The target is a DUF2325 domain-containing protein from Clostridia. Its binding site runs along a strand and the loops and helices around it, and the binder is a nanobody of 126 residues.

Target sequence: MSVVIIGGLDRMNSHYKNICKKHGCKSKVFTQPPANFQNQIGNPDLIVVFTKTVAHKMLDVATLKAQRTGTAIKYCHSSSSGALDEVLSEHLAC

Starting nanobody: QVQLQESGGGLVQAGGSLRLSCAASGNLSHIESMGWYRQAPGKERELVASIDTDGPTQYADSVKGRFTISRDNAKNTVYLQMNSLKPEDTAVYYCAAWKQLSYSPYYPSYFILFYWGQGTQVTVSS

Here is the predicted structure of the unmutated complex.
Amino acid sequence: MSVVIIGGLDRMNSHYKNICKKHGCKSKVFTQPPANFQNQIGNPDLIVVFTKTVAHKMLDVATLKAQRTGTAIKYCHSSSSGALDEVLSEHLAC
Amino acid sequence: QVQLQESGGGLVQAGGSLRLSCAASGNLSHIESMGWYRQAPGKERELVASIDTDGPTQYADSVKGRFTISRDNAKNTVYLQMNSLKPEDTAVYYCAAWKQLSYSPYYPSYFILFYWGQGTQVTVSS
């Protein structure tokens, strides 16, 4: 399963990736908007947006991409390791 | 929880028409929108048309004026009338249903949840 994480804290990048790896997920983490962000999202199985720490532009791009391609998207206020762990546990429990 | 069953796909000549149907069953209380996505080999899945519970519709630019989405609320069925079909419309067409959540930074989380049919092949020959 592939996961794209959008927002969060720069210092947490490796922690987010490790949590995804713990759940058997491949991940990309975008804490800052890269050039050509829309294309770099790709076609993940899940998008997680950390709404407290996300640039407004990135939130909008992610939401439109999810709608356009029918990609599952979860919005999470907290950007902690525990919050991500809970989101992934909930999603994979299905 | 939600089951979607497509029908109406097939082979048609360019310029022809097809009508796709999608019957929804199960717990539909969370569903705010239904629609059709399509995926051609080697391409990204894309929204074709959607219809919200209260009526508003959306269409991909590539199908505007040619495709019409409609809903029969009594039958919980969504239809896609596809006219003036072109070879580039060839794809597997998927019915989808989803709950569209409003953005709210004040609450801990919310999400867009998708339910999918199995897909029906539409092939448009030149």

Every verdict on binding here rests on a prediction, and the structures too are computed rather than measured. Numbering is sequential along each chain, with no antibody scheme applied.

At the start, the binder's long CDR3 loop lies along the target strand, with P108, Y110 and I112 making backbone hydrogen bonds to target H77, Y75 and I73, respectively. The binder's framework residues Y37, E44, R45, L47 and W116 hold the region from target K65 to G70. The best design so far, initially this one, is called the working design.

## Positions 108 and 114

What happens when CDR3 gains polar groups through P108→Q and F114→Y? The pair is predicted to be harmless, but brings no gain and is not kept. Binder Q108 retains the backbone bond to target H77 and also rests against that residue. Binder Y114 still covers target G70 and T71 but loses A72. New contacts from the loop to target S78, G82 and E86 yield no net benefit.

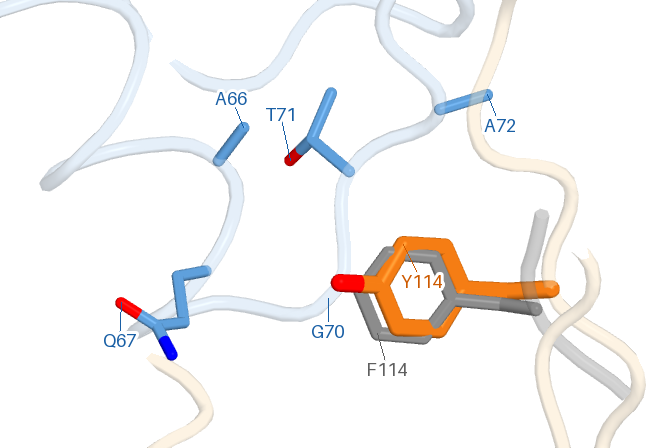
F114→Y beside target G70, T71 and A72, with the old side chain gray, the new one orange and target residues blue. Each close-up shows one of several predicted models, with close polar atoms joined by dashes; some don't hold up in repeat predictions, and the text doesn't count them.

## Positions 103, 107, 108 and 111

How does CDR3 take Y103→Q, Y107→N, P108→V and F111→W? Predicted binding is about the same, so the working design stays. The binder's larger W111 ring reaches target V87 as well as K74, while V108 loses the backbone bond to target H77. Positions 103 and 107 have no lasting contact before or after. Gains, including new loop contacts with target H56, L59 and Y75, may offset the loss.

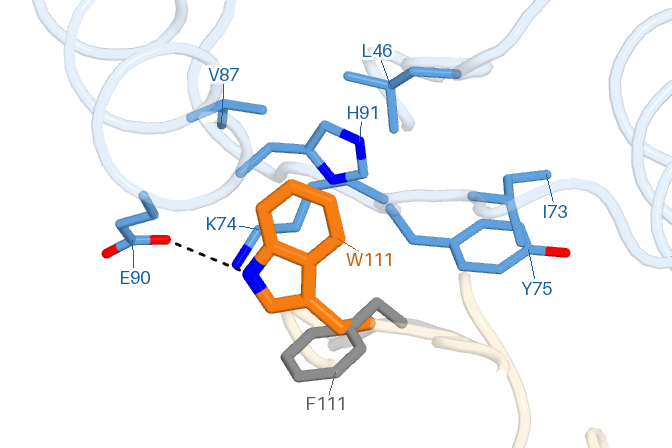
F111→W among target K74, V87, E90 and H91.

## Positions 108, 110 and 114

What do P108→N, Y110→V and F114→T do along the strand? They make a far poorer predicted binder and are dropped. The old residues provided backbone bonds to target H77 and Y75 and a ring over target G70 to A72. Shrinking two aromatic side chains may remove needed packing, but the variant cannot be placed reliably enough to tell.

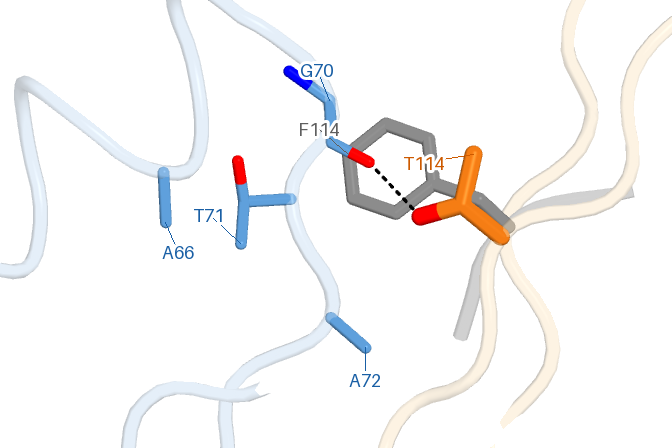
F114→T with target A66, G70, T71 and A72.

## Positions 107 and 114

Does it matter if Y107→F removes a hydroxyl and F114→Y adds one? The exchange is predicted to be harmless, and the working design is unchanged. Binder position 107, previously free, now grazes target H77. Y114 covers target G70, T71 and A72 just as phenylalanine did, suggesting that either ring suits this patch.

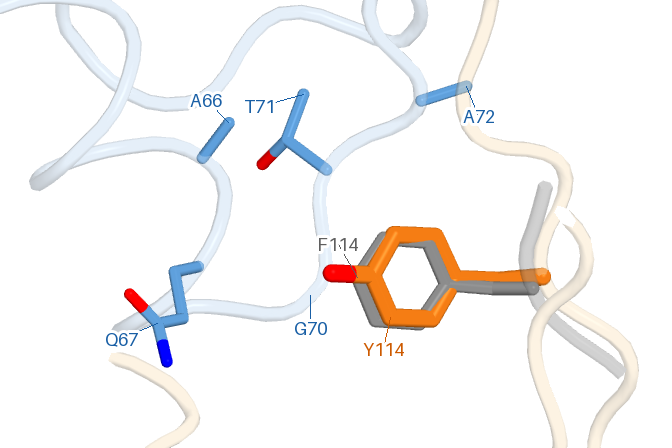
F114→Y next to target Q67, G70, T71 and A72.

## Positions 58, 105 and 106

What comes of Q58→S in CDR2, with P105→Q and Y106→R in CDR3? This variant is a better predicted binder and becomes the working design. Binder positions 58 and 105 give up faint contacts with target Q67 and T51, while R106 brushes target E86. The unchanged binder Y107 now settles against target G82, A83 and E86. Removing a rigid proline and adding a positive charge near a glutamate may help the loop reach this helix, though no replacement is tested alone.

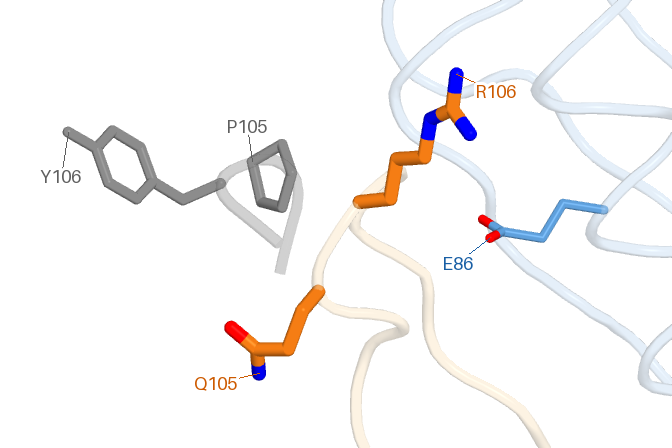
P105→Q and Y106→R near target E86, with the old binder laid onto the new pose.

## Positions 104 and 109

How do two CDR3 serines respond to S104→D and S109→A? The replacements are predicted to be harmful and are discarded. Binder A109 touches target C76 as serine did, and position 104 still has no stable partner. However, the binder shifts and its Y107 leaves the helix. Repulsion between the new aspartate and target E86 and E90 is one possible cause.

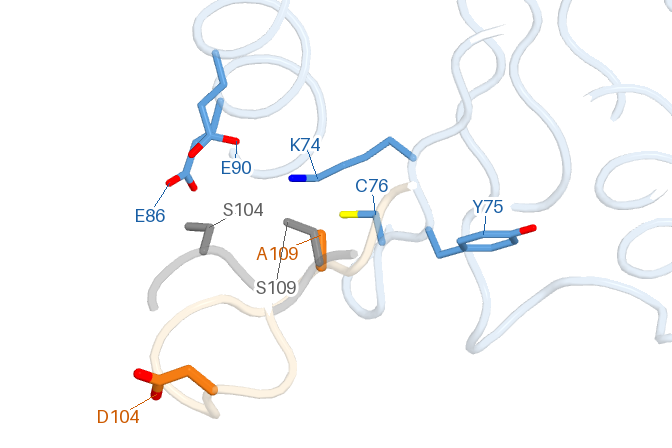
S109→A and S104→D with target C76, E86 and E90.

## Positions 109, 110, 111 and 114

What if the stretch along the strand receives S109→D, Y110→H, F111→L and F114→I? The result is a much poorer predicted binder, and it is set aside. The original side chains met target C76, Y75, K74, G70 and T71. No dependable arrangement emerges for the new ones, so contacts cannot say whether the added charge or the altered rings matter more.

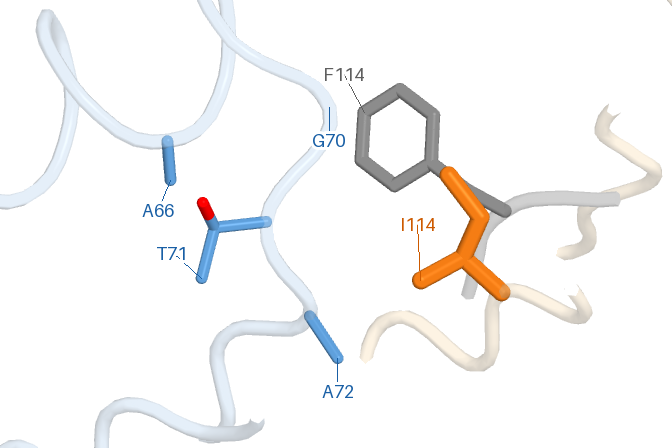
F114→I with target G70, T71 and A72.

## Positions 110 and 113

What is the effect of Y110→I and L113→R in the same stretch? Together they give a far better predicted binder, which becomes the working design. Binder I110 keeps both the backbone bond and the packing with target Y75. R113 only skims target C94, where leucine had no regular contact. Isoleucine branches close to the backbone and favors an extended strand, so it may steady the pairing, but the contacts alone do not explain so large a gain.

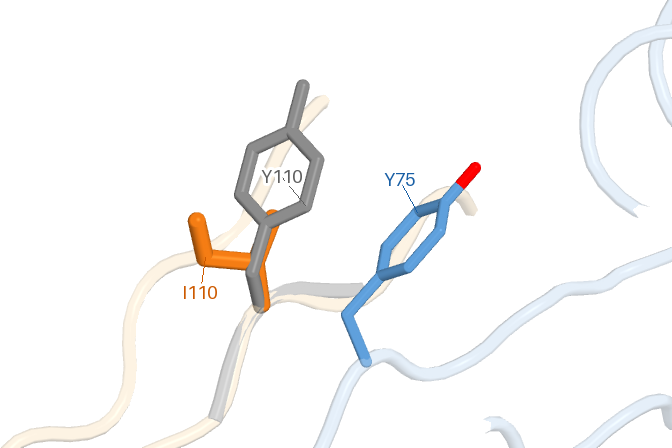
Y110→I beside target Y75.

## Positions 107 and 111

How do Y107→R and F111→V fare in CDR3? They are predicted to be very harmful, so both rings stay. Binder R107 forms a salt bridge with target E86 and still touches A83, but loses G82. Binder V111 keeps target K74 while losing A72 and H91. The new charge pair apparently cannot make up for the surface that the two rings covered.

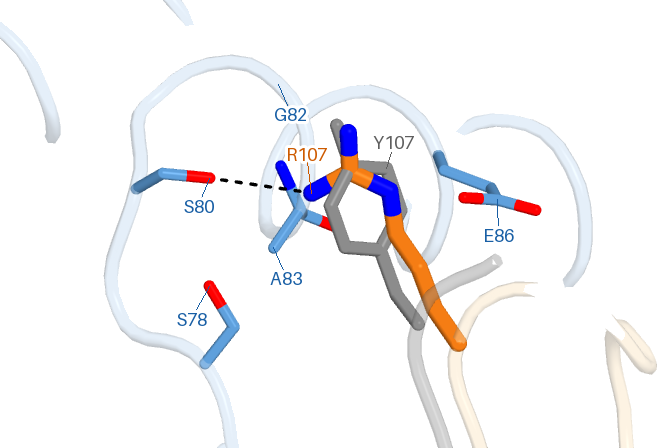
Y107→R with target G82, A83 and E86.

## Positions 103, 104, 105 and 114

What follows from Y103→Q, S104→G, Q105→R and F114→Y? This CDR3 set is predicted to be helpful and enters the working design. Binder Q103 hydrogen-bonds to target K74, where tyrosine only packed. Previously unengaged, G104 and R105 bond through their backbones to target E90 and E86, respectively. The backbones of binder R106 and Y107 also reach E86, although P108 loses its bond to target H77. Y114 keeps the packing on target G70 and T71.

Glycine can adopt backbone angles that other residues resist, and may let the loop turn its amide groups toward the glutamates. That is an inference, since all four replacements arrive together.

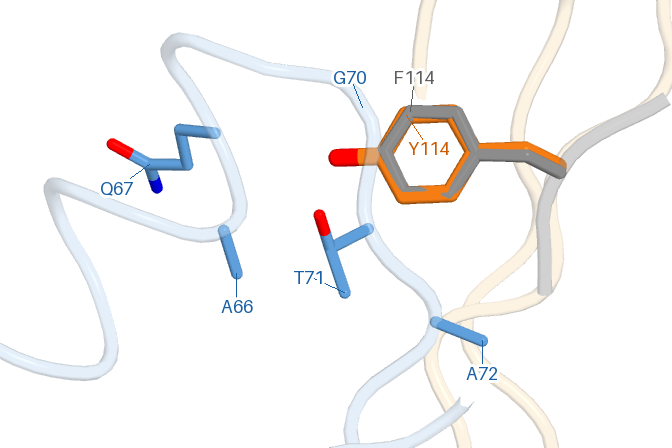
F114→Y alongside target G70, T71 and A72.

## Positions 108 and 110

Where do P108→G and I110→R lead? The variant is a far poorer predicted binder and is not adopted. Binder G108 trades light contact with target Y75 to H77 for a backbone bond to E86, and R110 retains the contacts with target Y75. Elsewhere, binder Y107 loses target S78, and binder F111 loses target H91. Two more flexible residues may leave this stretch less well organized.

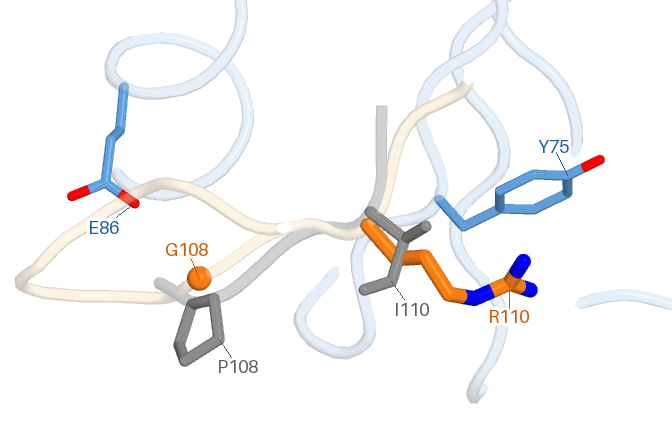
I110→R and P108→G with target Y75 and E86.

## Positions 104, 107 and 109

What happens when G104→S, Y107→G and S109→G redistribute the loop's glycines? The change is predicted to be strongly harmful, and the working design stands. Without its ring, binder position 107 loses target S78, G82, A83 and E86. S104 bonds to target E86 in place of the backbone bond to E90, and G109 leaves target C76, merely grazing Y75. Loss of the tyrosine's broad contact is a plausible cause.

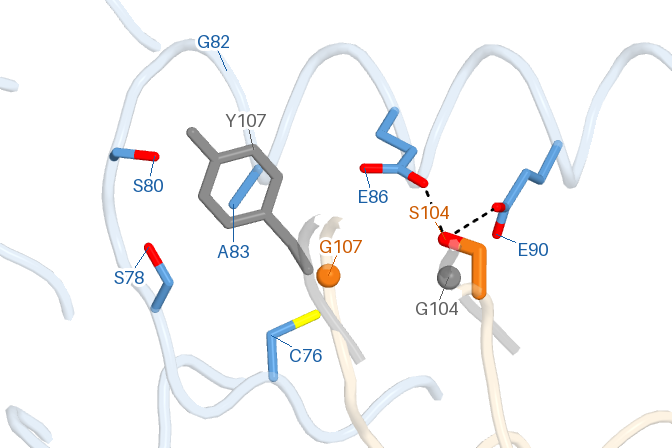
Y107→G and G104→S with target S78, G82, A83, E86 and E90.

## Positions 105, 108 and 111

How does CDR3 handle the small polar residues of R105→N, P108→S and F111→S? A much poorer predicted binder results, and none is kept. Binder S111 reaches target K74 but no longer H91, while S108 touches as lightly as proline did. The backbone bonds from binder positions 104 to 106 to target E90 and E86 disappear, suggesting that the whole turn is disturbed.

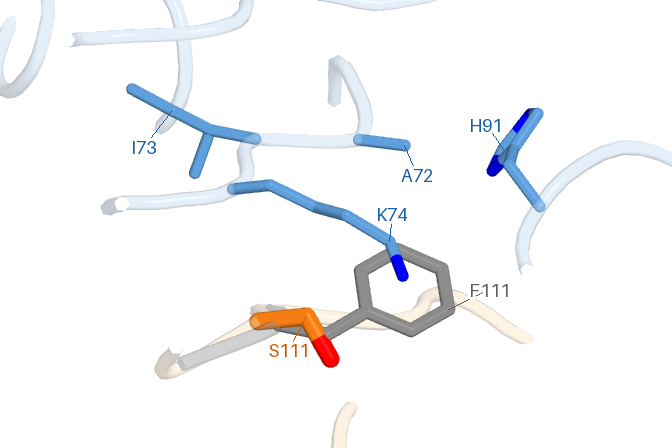
F111→S among target A72, I73, K74 and H91.

## Positions 106, 107, 109 and 112

What about R106→L, Y107→A, S109→D and I112→H? These are predicted to be very harmful together and are left behind. Binder H112 preserves the contacts with target I73, and D109 swaps packing on target C76 for a bond to the H77 backbone. But the binder shifts, L106 and A107 lose hold of the helix, and neighboring bonds to target E86 and E90 break. Contact along the strand seems unable to compensate.

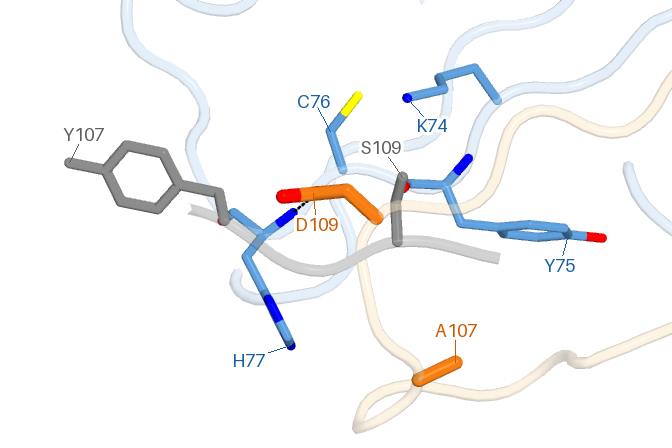
Y107→A and S109→D near target K74 to H77, with the old binder laid onto the new pose.

## Positions 33, 103, 104 and 113

What if S33→G in CDR1 accompanies the reversions Q103→Y, G104→S and R113→L? This is a poorer predicted binder, so the working design remains. Binder positions 33 and 113 have no persistent contact either way. Y103 lies against target K74 and E90 instead of hydrogen-bonding to K74, and binder positions 104 to 106 lose their backbone bonds to the glutamates. This fits a role for glycine in shaping the turn.

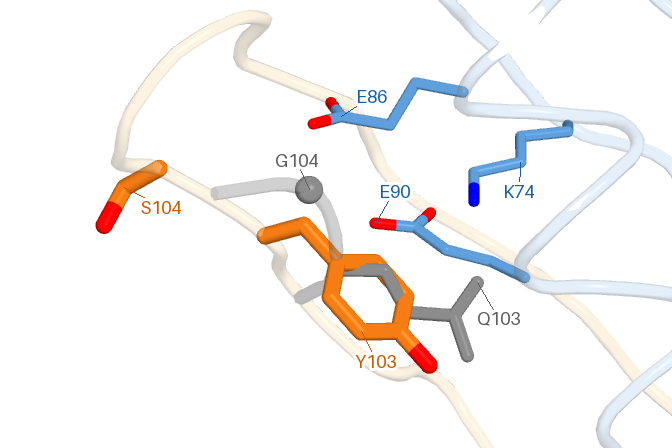
Q103→Y and G104→S with target K74, E86 and E90.

## Positions 105 and 110

How do two more aromatic rings, from R105→Y and I110→F, affect CDR3? They are predicted to be highly harmful and are not retained. Binder Y105 keeps the backbone bond to target E86, and F110 keeps both bond and packing with target Y75. The contacts leave this drop unexplained, though lost positive charge or a changed fit along the strand could contribute.

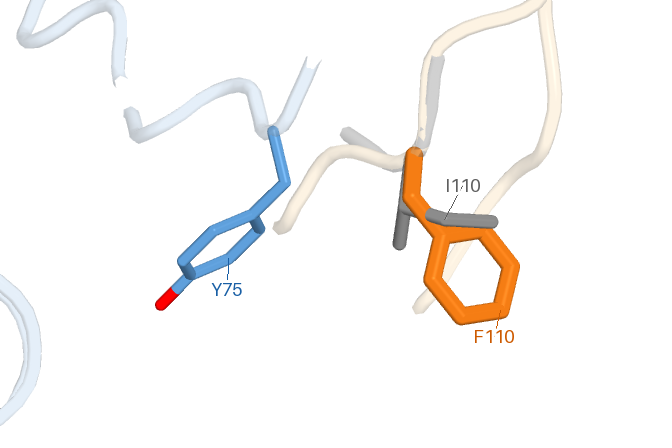
I110→F beside target Y75.

## Positions 104 and 110

What does restoring two starting residues, through G104→S and I110→Y, do? It produces a far poorer predicted binder, which is dropped. Binder S104 loses the bond to target E90, and R105 exchanges its backbone bond to target E86 for a salt bridge with E90. Y110 meets target Y75 much as isoleucine did. Since G104→S also appeared in a milder setback, position 110 may account for part of this loss.

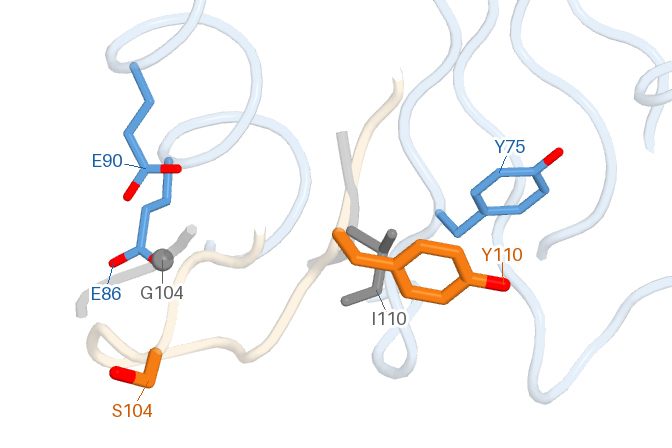
I110→Y and G104→S with target Y75, E86 and E90.

## Positions 104, 105, 111 and 114

How does the design respond to G104→T, R105→L, F111→Y and Y114→I? The combination is predicted to be severely harmful and is not carried forward. The old residues bonded to target E90 and E86 and covered target K74, H91, G70 and T71. The variant has no trustworthy placement, as with both earlier variants lacking a ring at binder position 114, though each also carries other replacements.

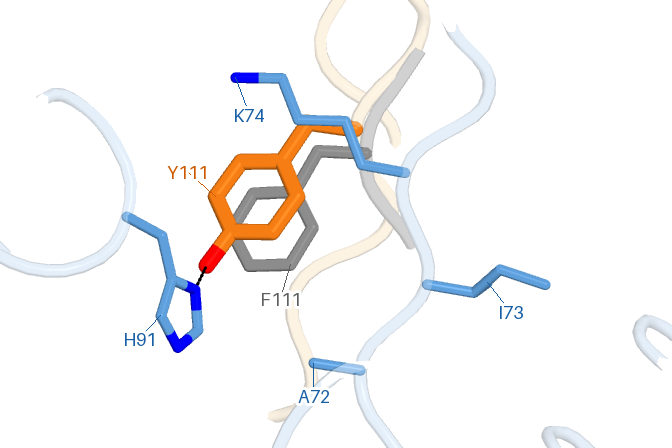
F111→Y with target A72, I73, K74 and H91.

## What the target asks of a binder

The best design overall carries Q58→S, Y103→Q, S104→G, P105→R, Y106→R, Y110→I, L113→R and F114→Y, and is a far better predicted binder than the start.

Final sequence: QVQLQESGGGLVQAGGSLRLSCAASGNLSHIESMGWYRQAPGKERELVASIDTDGPTSYADSVKGRFTISRDNAKNTVYLQMNSLKPEDTAVYYCAAWKQLSQGRRYPSIFIRYYWGQGTQVTVSS

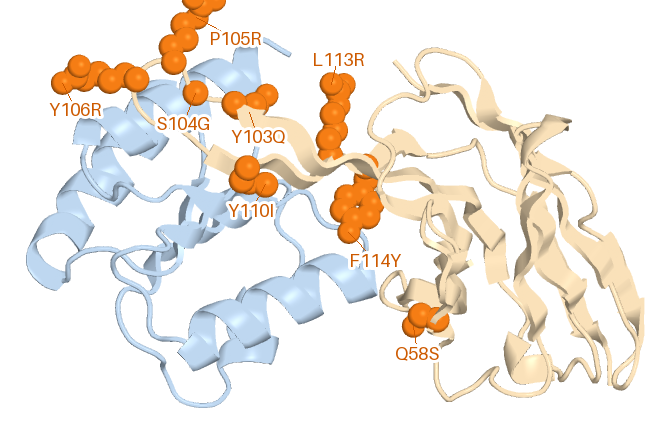
The whole final complex, with the target pale blue, the binder pale orange and side chains that differ from the start as orange spheres.

The predictions favor a CDR3 that holds both the strand and the nearby helix. Binder I110 and I112 pair backbone to backbone with target Y75 and I73. A turn containing binder G104, R105 and R106 offers its backbone to target E90 and E86, beside a polar Q103 that bonds to target K74. Aromatic rings supply broad packing: binder Y107 on the helix, F111 on target K74 and H91, and phenylalanine or tyrosine at 114 over target G70 and T71. The binder's framework residues Y37, E44, R45, L47 and W116, never varied, complete the interface.

Because replacements always come in groups, preferences at single positions remain inferences. With that limit, the predictions favor keeping glycine at binder position 104 and isoleucine at 110, and avoiding aspartate at 104 or 109 and the loss of the rings at 107, 111 and 114 once they are seated on the target.